# Designing a minibinder against a type III secretion chaperone

The binder covered an exposed β-strand, a neighbouring loop and nearby helical residues on a type III secretion system chaperone from Hyphomicrobiales. This surface is a hydrophobic patch with a largely acidic rim.

Target sequence: MPSHATRQIEAAFETFAARIDLEGFAFDPEGNAVLAFDEVLVDFQILDGDGVLLVMSRLGAPPLDSADLYGRLLDANFLWSGTGGATIARDPDGSDIVLMRRIPGDGLTAETLEEAVGTFVSVAEAFMAEIAGGDSSTESSGDDLIADRHAIRI

Starting minibinder, 93 residues: MEEYRFDIILYDEETGKYVNIIIILKKGDKPNEYYVAVQILVGPNPDSEEFKKSKIIAYTREKVIIENEEDIEEIVEKFKEKAKKVIKRYLSR

Backbone model:
Amino acid sequence: MPSHATRQIEAAFETFAARIDLEGFAFDPEGNAVLAFDEVLVDFQILDGDGVLLVMSRLGAPPLDSADLYGRLLDANFLWSGTGGATIARDPDGSDIVLMRRIPGDGLTAETLEEAVGTFVSVAEAFMAEIAGGDSSTESSGDDLIADRHAIRI
Amino acid sequence: MEEYRFDIILYDEETGKYVNIIIILKKGDKPNEYYVAVQILVGPNPDSEEFKKSKIIAYTREKVIIENEEDIEEIVEKFKEKAKKVIKRYLSR
């Protein structure tokens, strides 16, 4: 028997999916869904017992010499100031760096969901670029401006 | 012309899964303005009843200008290639 928070999460996604013409969207029986926003894969999981929506994205594997990168990632986590409310971590079972956030189901609307996901995706994309290339070449993403930028802005 | 829909079906040999890329161009508010919506379904053979159990894994919503049929072909190819990148990442998880 799903909680009130779970029903609010599902209702918010139903309205969101309709707005973007995503037909047939549904969480699977375990409460999982996956959406891609441009090249950013976002995993969603309803944690019914906690009344929250878990949001996660894999940002990539760190380079071999990653001490300076890890320092910058820890700085971004400080008071969530560089992550838009999300948390950066390394997956202990693999080497991928991940971005994750818990969003309360209570009070969640399509509008607040869209805003939270848009911020999450924007942050994820920035860190994916930093992890993949350091501070050098970003020219390919710059050349594909209209599609990538509009998708990010949700 | 109010809406265009393109279904592109691919087969991934490594996973044995079918991928249906659905590109929808919906008329916008201004002349020649369209919104692109991309939906990707991953699952069993699309000709089977079990295709209804395919998972939806993608979204893009973007504004484009379409003045002729050549623009349509370019837009469809562009978003097909973007979808292929997403599919590769999803299937390699």

All structures and binding outcomes here were computed, not measured.

Initially, Y59 on the binder's fourth strand paired its backbone with target A36. From the second helix, V86 and Y90 covered target V34, A36 and L41, while K85 and R93 formed salt bridges with target E39 and D43. Below, residues belong to the binder unless marked as the target's.

Trial 1. Under K78F, F79E and Y90M, predicted affinity moved downward. Y90 had rested on target V34 and L41, whereas the other two helix positions had no stable target contact. The variant could not be placed reliably. Losing the tyrosine ring or disturbing the fold with E79 could each have contributed.

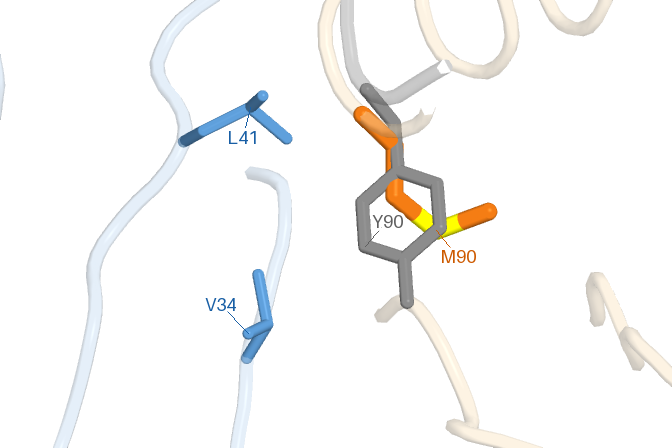
Y90M beside target V34 and L41, with the old side chain gray, the new one orange and target residues blue. Here and below, any dashes link polar atoms that lie close in one sampled model; the discussion ignores those that don't recur across predictions.

Trial 2. The predicted effect of K26V, I57G and E62I, judged against the starting design, was reduced binding. No dependable binding mode emerged. Valine could not keep K26's salt bridge to target D21, and glycine may have loosened the fourth strand where I57 had grazed the target. E62 had held no lasting contact.

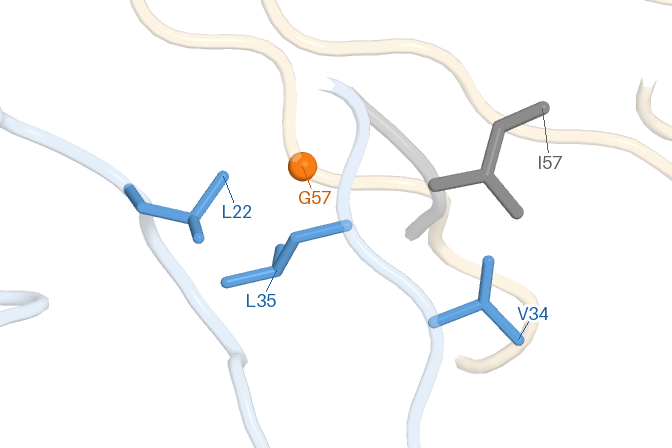
I57G, laid onto the earlier design's pose, with target L22, V34 and L35.

Trial 3. With I9D and I57Y, computed affinity improved over the start, making this the current lead. The binder shifted, and Y57 lay against target L22, G24, F25 and L35, hydrogen-bonded to the backbone of target G24 and A26, and paired its own backbone with target V34 and A36. Elsewhere, I24, K53 and I56 gained contacts with target E23, E30 and V34, respectively. Position 9 stayed out of the interface, so the likelier cause was tyrosine spanning the target's loop and strand.

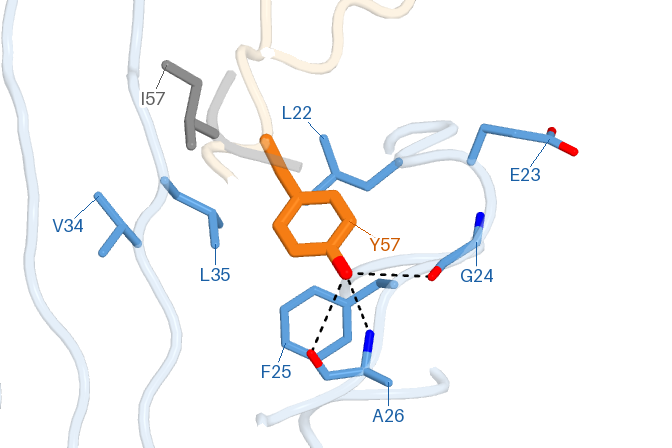
I57Y among target L22, G24, F25, A26, V34 and L35.

Trial 4. The E3R variant, modelled with the target, seemed to bind no differently from the current lead and was not kept. R3, on the first strand, made a salt bridge to target E23 while R5 lost its own, apparently an even exchange.

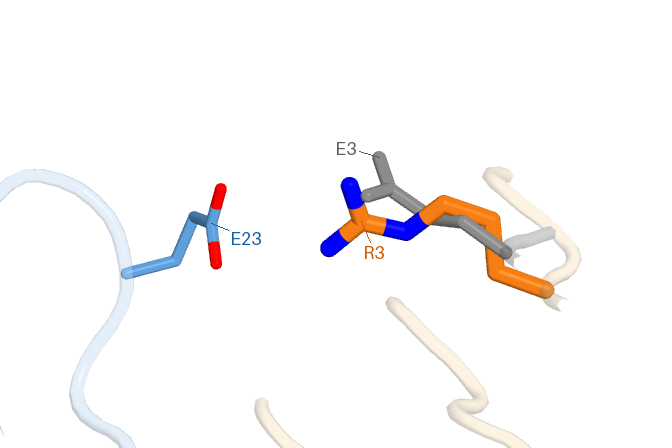
E3R with target E23.

Trial 5. Under Y35D and I56M, predicted affinity fell. On the third strand, Y35 had touched target R153; aspartate instead sat near target D21, probably repelling it. M56 reached target L41 as well as V34, but the binder moved, losing the contacts of I24 and Q39 with target E23 and of K53 with target E30.

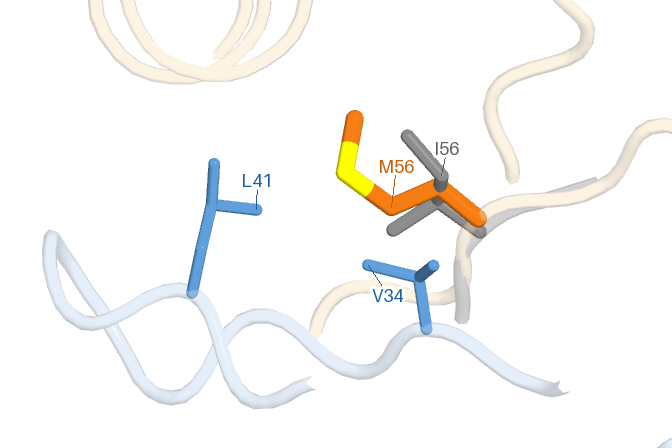
I56M with target V34 and L41, the old binder laid onto the new pose.

Trial 6. The effect of Y35E alone was a reduction in predicted binding. Glutamate found no stable partner, and the shifted binder lost I24's packing and K26's salt bridge at target E23, along with K53's bridge to target E30. Both acids at position 35 had now accompanied losses, suggesting that negative charge there suited the acidic rim poorly.

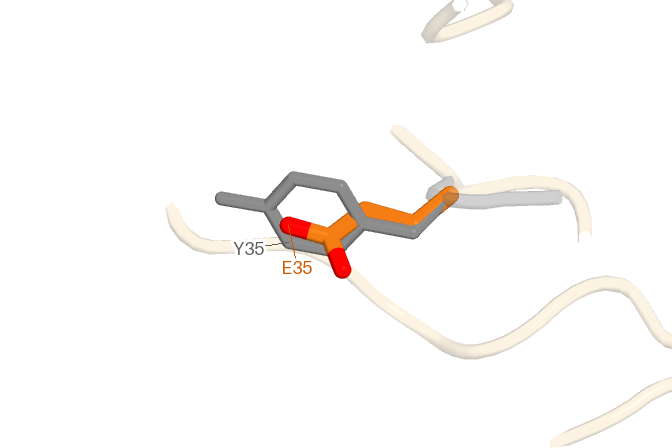
Y35E, the old binder laid onto the new pose, with no target residue near enough to draw.

Trial 7. With Y57R and Y90R, computed affinity dropped far below that of the current lead, and the complex became uncertain. Both rings had covered hydrophobic surface, Y57 around target L22 and F25, and Y90 at target L41. Charged side chains were presumably poor substitutes, though their separate costs remained unknown.

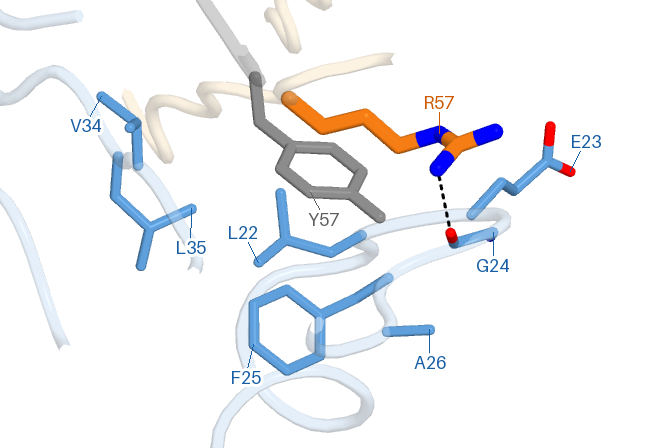
Y57R with target L22, G24, F25, A26, V34 and L35.

Trial 8. The variant carrying V36Y and Y57R was modelled as a much weaker binder, again without a trustworthy placement. V36 had made no steady target contact, and a bulky replacement might have strained the fold. Still, Y57R was common to two large losses, making it the stronger suspect.

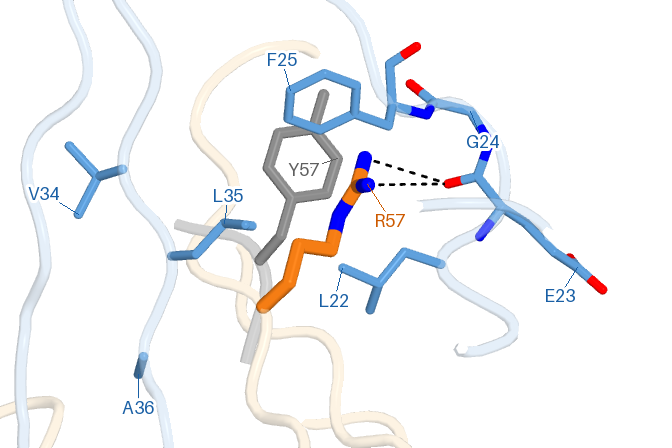
Y57R with target L22, F25, V34, L35 and A36.

Trial 9. Under Y57L, predicted affinity declined. Leucine only brushed target V34 and A36, and as the binder shifted, the contacts that I24, K53 and I56 had gained in trial 3 disappeared. This single change isolated the tyrosine's value: hydrophobicity alone seemed insufficient without the ring's reach and its hydroxyl.

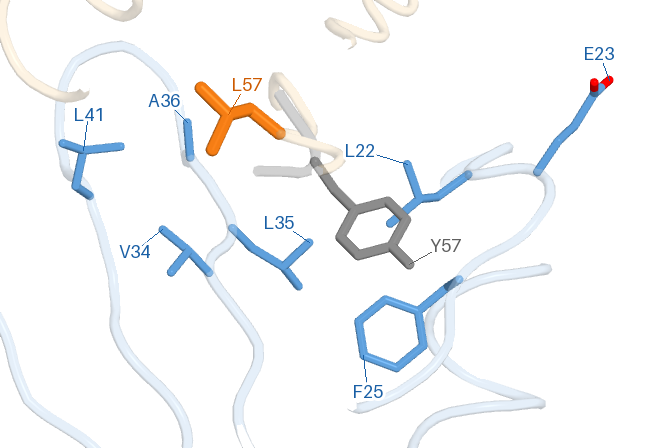
Y57L with target L22, F25, V34, L35, A36 and L41.

Trial 10. The computed effect of K63A, S92P and R93Q was a large reduction in binding, with no reliable docking. K63 and S92 had been peripheral, but R93 had leaned on target L41 and R58 and paired with target D43. Glutamine removed that charge, and proline may have distorted the end of the helix.

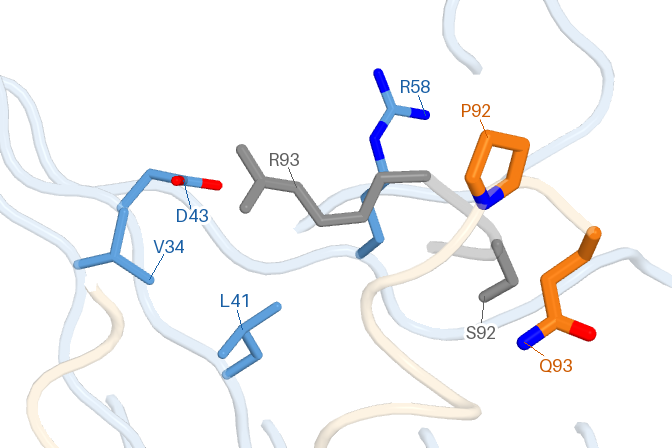
R93Q and S92P, laid onto the earlier design's pose, with target V34, L41, D43 and R58.

Trial 11. With Y35N, A58L and Y59I, predicted affinity improved, and all three were carried forward. N35 settled against target D21, and L58 covered target A36, which alanine had scarcely reached. I59 kept the tyrosine's packing on target I20 and F37 and added target L22, L35 and A36. Its backbone pairing with target D38 lapsed, as did K85's bridge to target E39. Fuller hydrophobic packing plausibly outweighed those losses, though no change was tested alone.

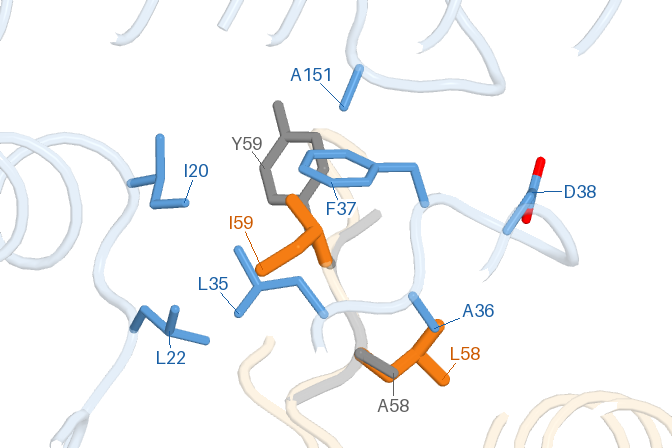
Y59I and A58L with target I20, L22, L35, A36, F37 and D38.

Trial 12. The D7E variant, modelled in complex, seemed about equal to the current lead and was set aside. Neither acid engaged the target from this first-strand position, and I59's loss of packing on target A36 had no evident cost.

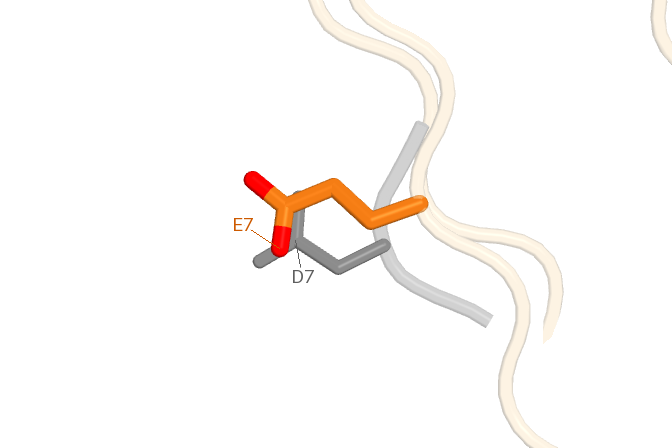
D7E, with no target residue close enough to draw.

Trial 13. Under Q39K and Y57A, expected affinity fell steeply. K39 touched target L22 but lacked glutamine's hydrogen bond to the backbone of target E23, a residue that R5 and I24 also released. A57 retained only packing on target L22 and backbone pairing with target A36. Together the changes seemed to undo much of the grip on the target's loop.

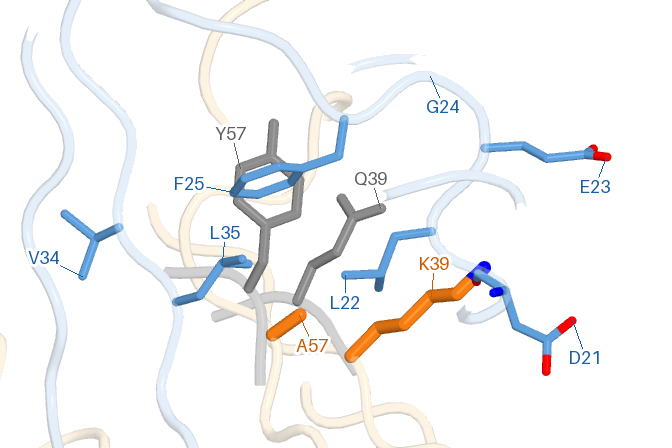
Y57A and Q39K with target D21, L22, E23, F25, V34 and L35.

Trial 14. The effect of I24Q, L58Y and I59Q on predicted binding was a large reduction. Q24 let go of target E23, and Q59 no longer packed against target L35 or A36. Y58 added target D38, and the shifted binder picked up target L145 and I146, without compensating. A polar amide among target I20, L22 and F37 was one likely cost.

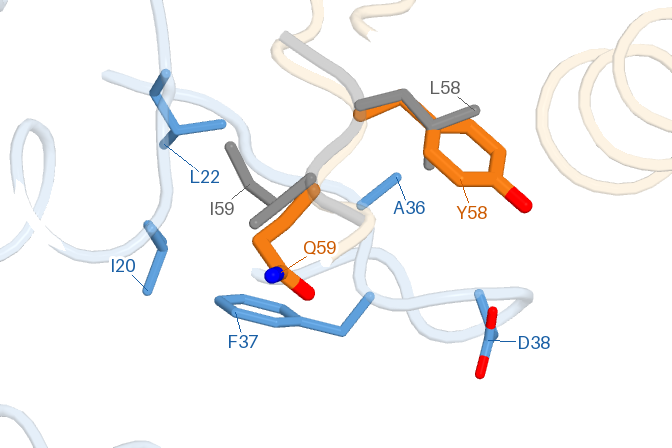
I59Q and L58Y with target I20, L22, A36, F37 and D38, the old binder laid onto the new pose.

Trial 15. With Y57N, I59Y and K84E, computed affinity was greatly diminished. N57 preserved strand pairing and contact with target L35 but lost the tyrosine's hold on the loop. Y59 covered less of the target's strand than isoleucine had, and position 84 remained uninvolved. Since earlier leads had tolerated Y59, Y57N probably mattered most.

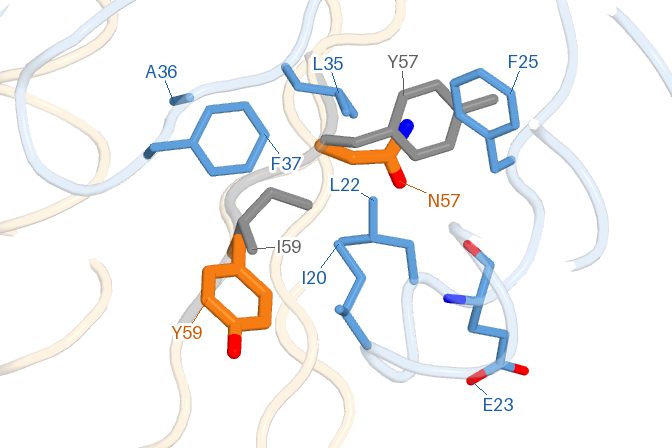
I59Y and Y57N with target I20, L22, F25, L35, A36 and F37.

Trial 16. The A37T variant was modelled as a stronger binder and became the current lead. On the third strand, alanine had only skimmed target D21 and E23, whereas threonine packed against target L22, its branched side chain perhaps filling a small gap. L58 and Y90 also gained target D38 and V34, respectively, while I59 lost its packing on target A36.

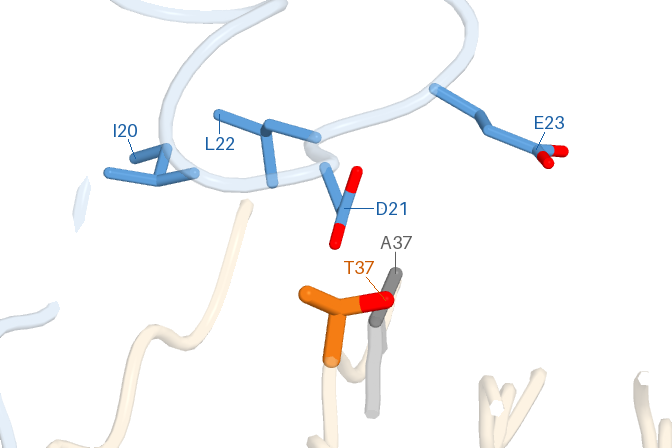
A37T with target I20, D21, L22 and E23.

Trial 17. Under R5E and T60S, predicted affinity moved upward, and both were kept. Position 5 gave up its salt bridge to target E23, and S60, like threonine, only grazed target D38. Elsewhere, R61 gained a backbone hydrogen bond to target D38 and K85 recovered its bridge to target E39, while Y90 left target L41. That adjustment may have helped, but the changed residues' own contacts did not explain the gain.

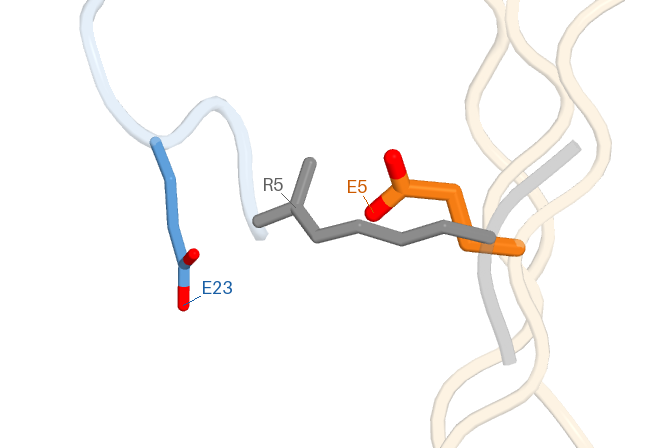
R5E with target E23.

Trial 18. The predicted effect of L58I and R89G, judged against the current lead, was a large reduction in binding. I58 kept leucine's contacts with target A36 and D38, but G89 lost the hydrogen bond to the backbone of target E39 and may have destabilized the helix. R89G was therefore the likelier cause, and new contacts, including a bridge from K82 to target D38, did not offset the loss.

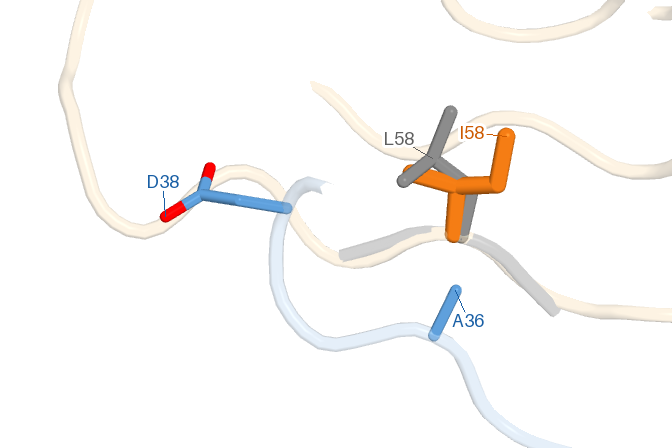
L58I with target A36 and D38.

The best design came from trial 17 and was predicted to bind far better than the start, with a confidently modelled interface. It carried R5E, I9D, Y35N, A37T, I57Y, A58L, Y59I and T60S.

Final sequence: MEEYEFDIDLYDEETGKYVNIIIILKKGDKPNEYNVTVQILVGPNPDSEEFKKSKIYLISREKVIIENEEDIEEIVEKFKEKAKKVIKRYLSR

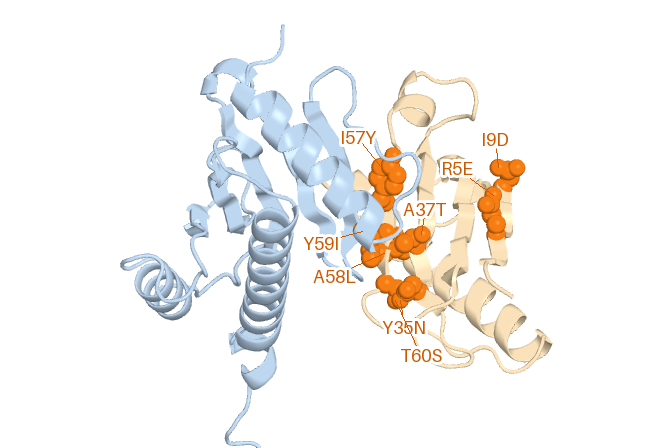
The final complex, with the target pale blue, the binder pale orange and side chains differing from the start as orange spheres.

For this target, the predictions favored a binder strand paired with the backbone of target V34, A36 and D38. Tyrosine at 57 was the clearest preference, reaching target L22, F25 and L35, with leucine at 58 and isoleucine at 59 extending the hydrophobic cover. A compact threonine at 37 helped against target L22, while K26 and Q39 held target E23. Around the second helix, the favored design kept hydrophobic V86 and Y90 over the target's strand and basic K85, R89 and R93 toward target E39 and D43. The predictions disfavored smaller or charged replacements for Y57 and acids at 35. On the less certain evidence of combined changes, they also argued against glutamine at 59, loss of the arginines at 89 and 93, and glycine or proline in that helix.